# Side-chain replacements in a nanobody against tetratricopeptide repeat protein 28

The target is tetratricopeptide repeat protein 28 from Osteoglossocephalai.

Target sequence, possibly a single domain: MKLDKSPFVVVSVIGQELLTASHQGASVVVLEAALKIGTCSLKLRGSVFSALSSAYWSLGNTEKSISYMQQDLEVAKTLGEQELDTCE

Starting nanobody, numbered sequentially along the chain: QVQLQESGGGLVQAGGSLRLSCAASGTIISSYNVGWYRQAPGKERELVAGINTGGTPLYADSVKGRFTISRDNAKNTVYLQMNSLKPEDTAVYYCAVFEPLTVLLSRDALYWGQGTQVTVSS

The two are predicted to dock like this:
């Protein structure tokens, strides 16, 4: 398999596709692994927080859902103050 | 045209109960995540409760144990049962709908209702 994307991007895309396919348990495992890999892109981190919030809500873990929702909000506020996502 | 209409608000004594309704027209409400929000004078609109397309509820800590969100798909309506009401619950209550898989951030709402006033007197 040839990948032109960072490991974070590859893993986060898989996690988000699992969520879309209603595999919420697998989705949270994969998306949290993406967070451990890390990214300096606020936009990419925000999208993973949003997906995790939705996945945990479907799993009935509302505490984690709200926690990731708050982290997604903090990313959005930071992006509103910065116009550049300069991660390479 | 999608429209959301809240009803069931009013004046109630502390310790009392009210049941709010959010009736949808122009769409099928069960196709959306639905949130109830409230806004007291001079305060920001805050999330109170939500229910996803799968029927899983979530609640703000301030209302957990006292409020219950539910959905009646036959009536195309979402309810908020509010028990043990406190003066601090006084606000205009709004319902909003969201695409599936989205979180309940107010900026992401697709449609808002016009609101219903709830006033809790001591």
């Amino acid at each position: 398999m040839k990948l032109d994307k960072s490991p974070f991007v590859v893993v986060s895309v898989i996690g988000q596709e699992l969520l879309t396919a209603s595999h919420q348990g697998a989705s949270v495992v994969v998306l949290e692994a993406a967070l451990k890999i890390g990214t300096c892109s606020l936009k990419l981190r925000g999208s993973v927080f949003s997906a995790l919030s939705s996945a945990y809500w479907s799993l009935g873990n509302t505490e984690k859902s709200i926690s990731y929702m708050q982290q997604d909000l903090e990313v959005a506020k930071t992006l509103g103050e910065q116009e550049l996502d300069t991660c390479e | 045209q999608v429209q959301l209409q809240e009803s069931g608000g009013g004046l109630v004594q502390a310790g009392g109960s009210l049941r709010l309704s959010c009736a949808a027209s122009g769409t099928i409400i069960s196709s959306y995540n639905v949130g109830w929000y409230r806004q007291a004078p001079g305060k920001e609109r805050e999330l109170v409760a939500g229910i996803n397309t799968g029927g899983t509820p979530l609640y703000a800590d301030s209302v957990k144990g006292r409020f219950t969100i539910s959905r009646d798909n036959a009536k195309n309506t979402v309810y908020l049962q509010m028990n043990s009401l406190k003066p601090e619950d006084t606000a205009v209550y709004y319902c909003a709908v969201f695409e599936p898989l989205t979180v309940l951030l107010s900026r992401d709402a697709l449609y808002w209702g016009q609101g219903t006033q709830v006033t809790v007197s001591s």

All structures and binding outcomes here come from computation, not measurement.

Design 1. In the predictions, L101P/L105R appears to be neutral, so the starting nanobody remains the running best. In CDR3, Pro101 keeps the backbone hydrogen bond to target Ser54 but loses the leucine's contact with target Leu19. Arg105 gives up packing against target Met69 and forms a salt bridge with target Asp72. The new charge pair may simply offset the lost hydrophobic contacts.

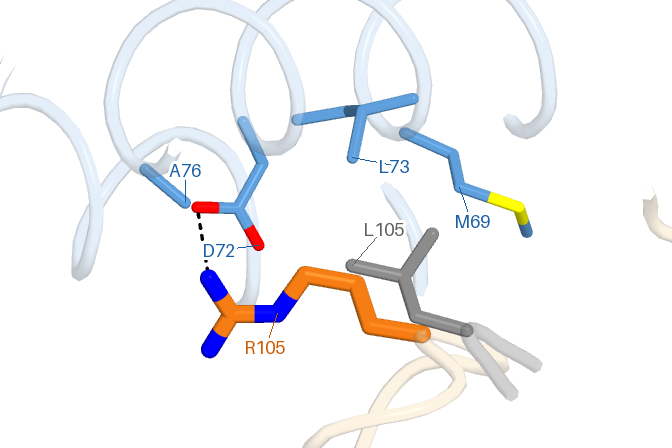
L105R, with the old side chain gray, the new one orange, and target Met69, Asp72, Leu73 and Ala76 blue. Dashes in these pictures mark polar contacts in a single prediction; the discussion ignores those that don't recur across predictions.

Design 2. The L58R variant is predicted to reduce binding and is dropped. Leu58 in CDR2 lies against target Trp57, Thr62 and Ile66, a largely nonpolar patch that probably accommodates a charge poorly. The arginine variant cannot be placed reliably on the target.

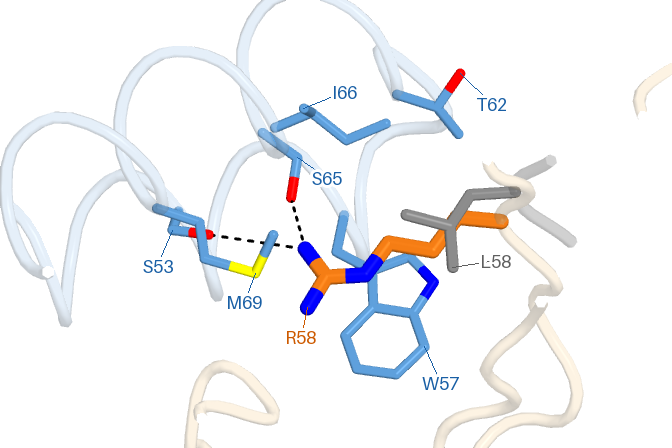
L58R beside target Trp57, Thr62 and Ile66.

Design 3. For V103I/L104G, computed binding is about equal to that of the running best, which is kept. Ile103 retains the valine's contacts with target Ser53 and Met69 and exchanges Ser50 for Trp57. Gly104 loses the leucine's packing against that tryptophan, while binder Arg107 gains a salt bridge to target Asp72. These gains and losses may cancel.

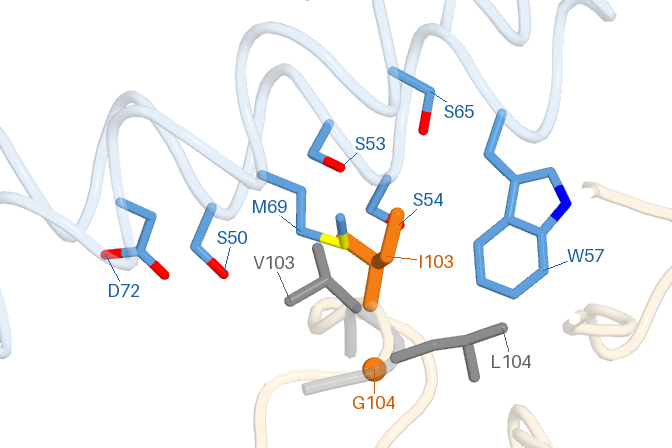
V103I/L104G near target Ser50, Ser53, Trp57 and Met69.

Design 4. When N52V is introduced, predicted binding declines sharply, and the replacement is discarded. Asn52 in CDR2 rests against target Trp57, whereas the valine variant has no dependable binding geometry. Valine branches close to the backbone and may fit poorly beside the ring, despite being more hydrophobic.

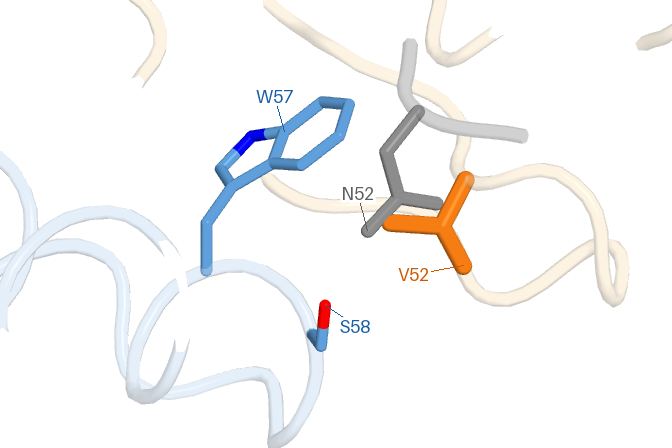
N52V beside target Trp57 and Ser58.

Design 5. T56V/T102N is expected to leave the nanobody binding more tightly, and it becomes the running best. Like the threonine, Val56 packs against target Trp57 and makes a backbone hydrogen bond to it. Binder position 102 only grazes the target before and after. Elsewhere, binder Val103 gains contact with target Ser54, and binder Arg107 pairs with target Asp72. The benefit may be indirect, and neither replacement can be credited alone.

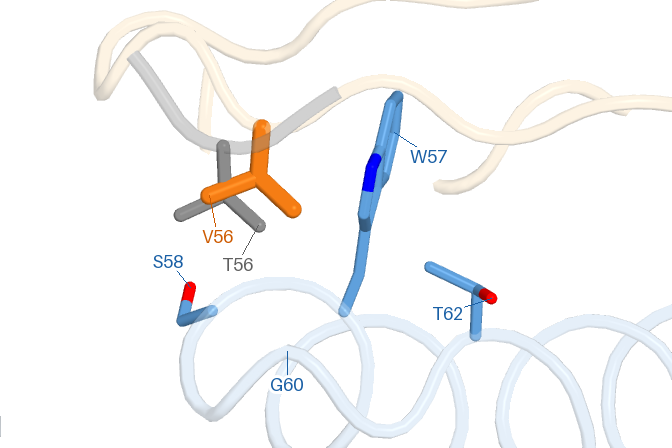
T56V near target Trp57, Ser58, Gly60 and Thr62.

Design 6. On this new background, L101P/L105R is a predicted setback and is not kept. Pro101 retains contact with target Leu19 and adds a backbone hydrogen bond to target Ser54. Arg105 forms a salt bridge with target Asp72 but loses the leucine's contacts with target Met69 and Leu73. Binder Leu47 and Leu104 also leave Met69, and binder Arg107 loses its salt bridge. One charge pair thus seems to replace another at the cost of packing.

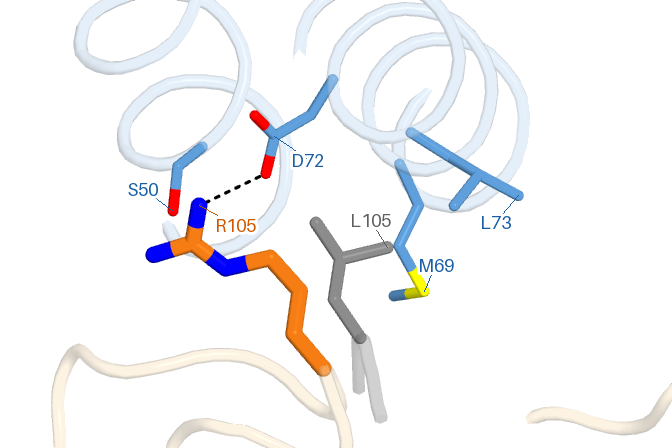
L105R near target Ser50, Met69, Asp72 and Leu73.

Design 7. As modelled, P100G/L101P/L105R appears to boost binding greatly, and all three replacements are carried forward. Pro100 only brushes target Ser54, and Gly100 makes no lasting contact, but the nanobody shifts on the target. Pro101 lies against target Ser54 instead of Leu19, and Arg105 pairs with target Asp72 while keeping contact with Leu73. Binder Asn102 now packs against target Met69 and hydrogen-bonds to its backbone, and binder Val103 trades target Ser53 for Trp57. Binder Leu47 and Leu58 lose target Met69 and Ile66, respectively. Only P100G separates this design from design 6, which suggests that a flexible glycine lets this version of the loop settle more favorably.

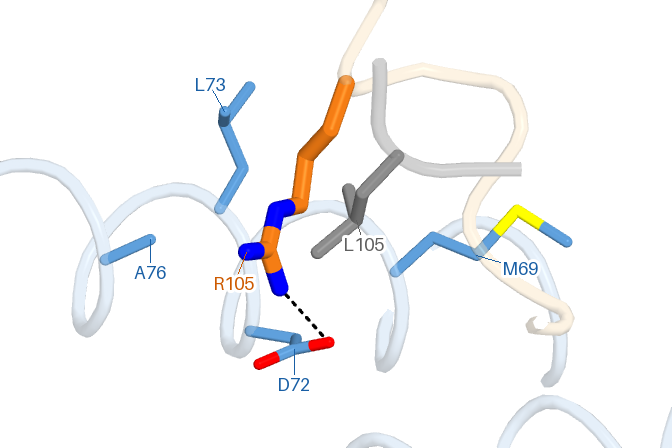
L105R near target Met69, Asp72, Leu73 and Ala76.

Design 8. The I51L/L58Y/Y59E variant greatly reduces predicted binding and is set aside. Tyr58 stays against target Trp57 but exchanges Thr62 for Ile66. Binder position 51 remains marginal to the interface, and Glu59 loses the tyrosine's faint contact with target Ile66. The bulkier ring or the new charge could be responsible, but their effects cannot be separated from that of I51L.

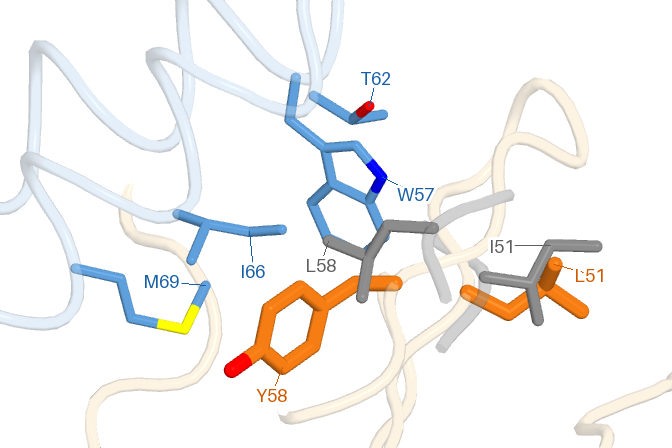
L58Y and I51L with target Trp57, Thr62, Ile66 and Met69.

Design 9. For G50L, computed binding is far weaker than that of the running best, so glycine stays. Gly50 in CDR2 scarcely reaches target Trp57, whereas Leu50 packs against it. Added contact need not help: the leucine may crowd the space that the tryptophan and neighboring binder residues need.

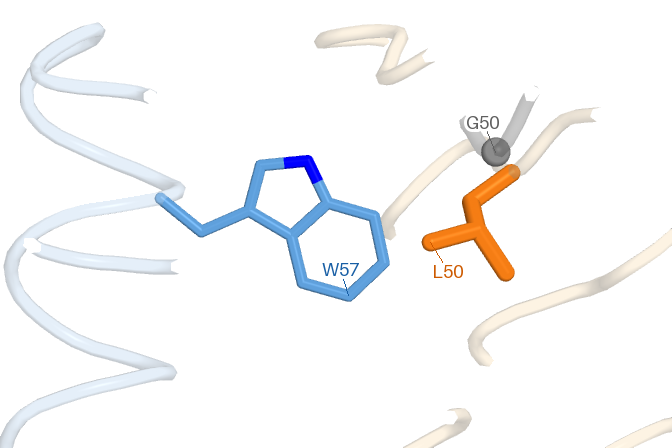
G50L beside target Trp57.

Design 10. When N102M is introduced, modelled binding falls steeply, and asparagine is retained. Asn102 packs against target Met69 and hydrogen-bonds both to its backbone and to target Asp72. Met102 lies against target Ser50 instead. Methionine cannot reproduce the amide's hydrogen bonds, which probably explains the loss.

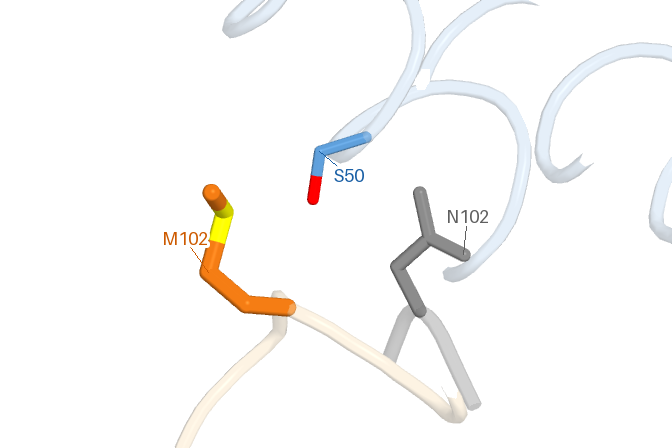
N102M near target Ser50, with the old binder laid onto the new pose.

Design 11. V103T is expected to leave the nanobody binding much less tightly and is rejected. Val103 sits against target Trp57 and Met69, whereas Thr103 meets target Ser50 in a shifted complex. Binder Asn102 loses its hold on Met69, although binder Leu47 and Leu58 regain their earlier contacts. Threonine is nearly valine's size, so the likely problem is a hydroxyl where a methyl group suits the nonpolar surroundings.

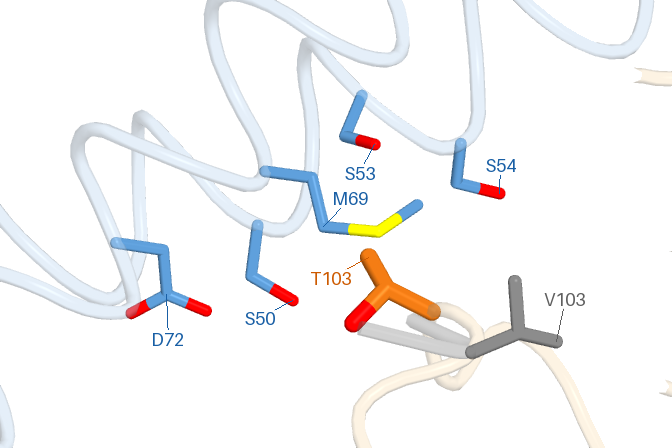
V103T near target Ser50, Ser53, Ser54 and Met69, with the old binder laid onto the new pose.

Design 12. S106L is a predicted improvement and joins the running best. Neither serine nor leucine at this CDR3 position touches the target consistently, so direct contacts do not explain the gain.

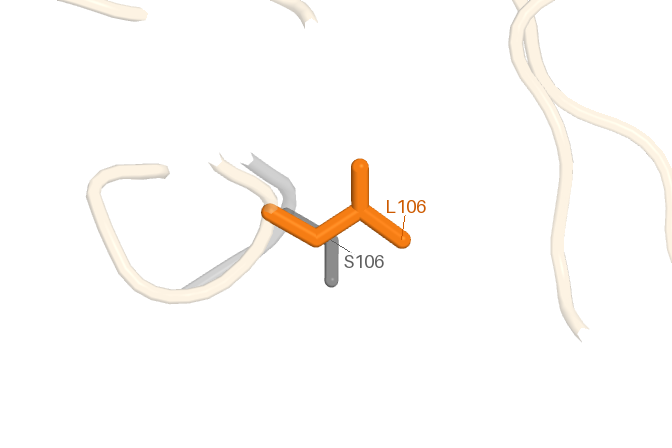
S106L, with no target residue close enough to be drawn.

Design 13. In the predictions, V56M/N102F appears to compromise binding severely and is not adopted. Met56 preserves the valine's interactions with target Trp57 and also reaches target Gly60. Phe102 packs against target Ser50, Met69 and Asp72 but lacks the asparagine's hydrogen bonds, and binder Arg105 loses target Leu73. Design 10 makes the missing amide the likelier cause, though Met56 may contribute.

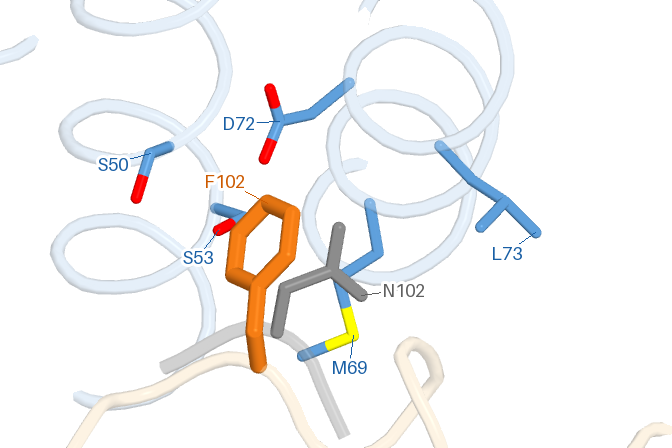
N102F near target Ser50, Met69, Asp72 and Leu73.

Design 14. The L58G variant reduces predicted binding by a wide margin and is dropped. In the running best, Leu58 contacts target Trp57, Thr62 and Ile66. Glycine has no side chain to cover this patch, and no convincing arrangement of the complex emerges. Together with design 2, this suggests that the position needs nonpolar bulk.

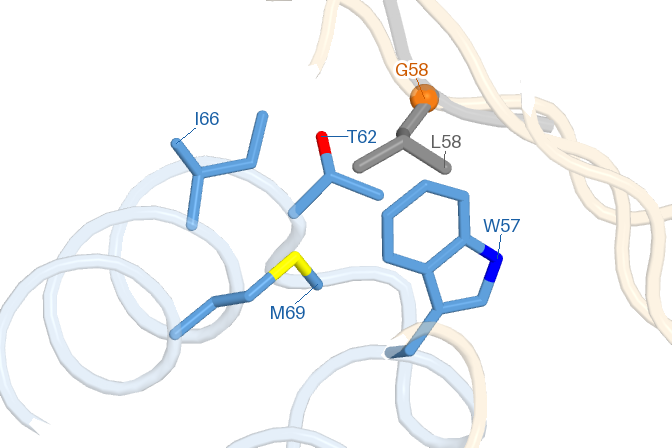
L58G near target Trp57, Thr62, Ile66 and Met69.

Design 15. For I51M, computed binding roughly matches that of the running best, which stays unchanged. Both side chains only skim target Trp57, so exchanging one hydrophobic residue for another probably alters little at the interface.

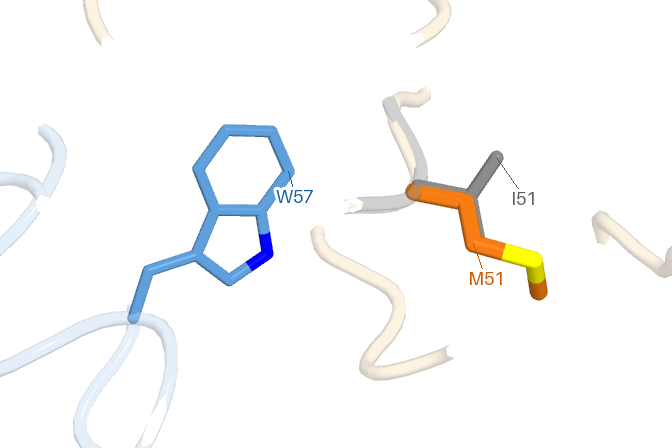
I51M near target Trp57.

Design 16. When P57G is introduced, predicted binding declines, and proline is kept. Both residues make only glancing contact with target Trp57 and Thr62, so the contacts offer no explanation. Proline may stiffen CDR2 and hold its neighbors, Val56 and Leu58, in place.

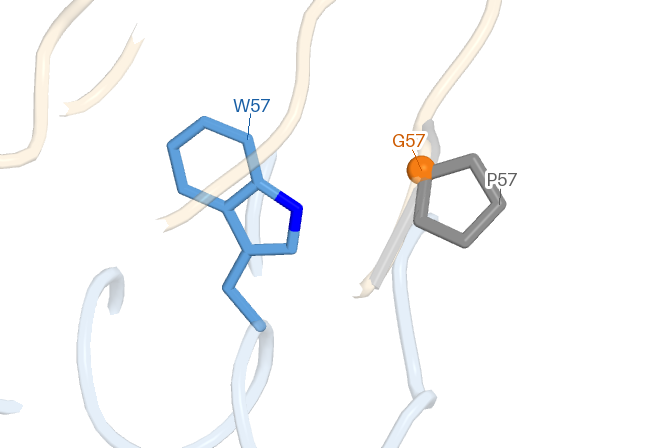
P57G in the binder, near target Trp57.

The overall best is design 12, which carries T56V/P100G/L101P/T102N/L105R/S106L. It is predicted to bind far better than the starting nanobody, and its interface is modelled with confidence.

Final sequence: QVQLQESGGGLVQAGGSLRLSCAASGTIISSYNVGWYRQAPGKERELVAGINTGGVPLYADSVKGRFTISRDNAKNTVYLQMNSLKPEDTAVYYCAVFEGPNVLRLRDALYWGQGTQVTVSS

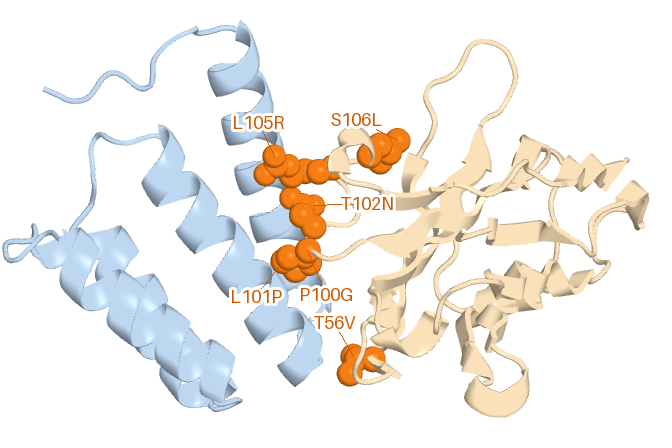
The final complex, with the target pale blue, the binder pale orange, and side chains that differ from the start as orange spheres.

The predictions favor a binder that surrounds target Trp57 and covers the helical surface around target Met69. Binder Asn33, Asn52, Val56, Leu58 and Val103 pack against the tryptophan, with Val56 adding a backbone hydrogen bond, while Leu104 covers target Met69 and Gln70. Binder positions 58 and 103 do best with aliphatic side chains. Position 102 favors an amide that can hydrogen-bond to target Asp72 and the Met69 backbone. Binder Arg105 supplies a salt bridge to Asp72, but it and Pro101 accompany a gain only when Gly100 is present. Binder Leu106 and Pro57 are also preferred, despite making little or no contact.

In the binder, the predictions argue against bulk at position 50, valine at 52, arginine or glycine at 58, large hydrophobic side chains at 102, and a hydroxyl at 103.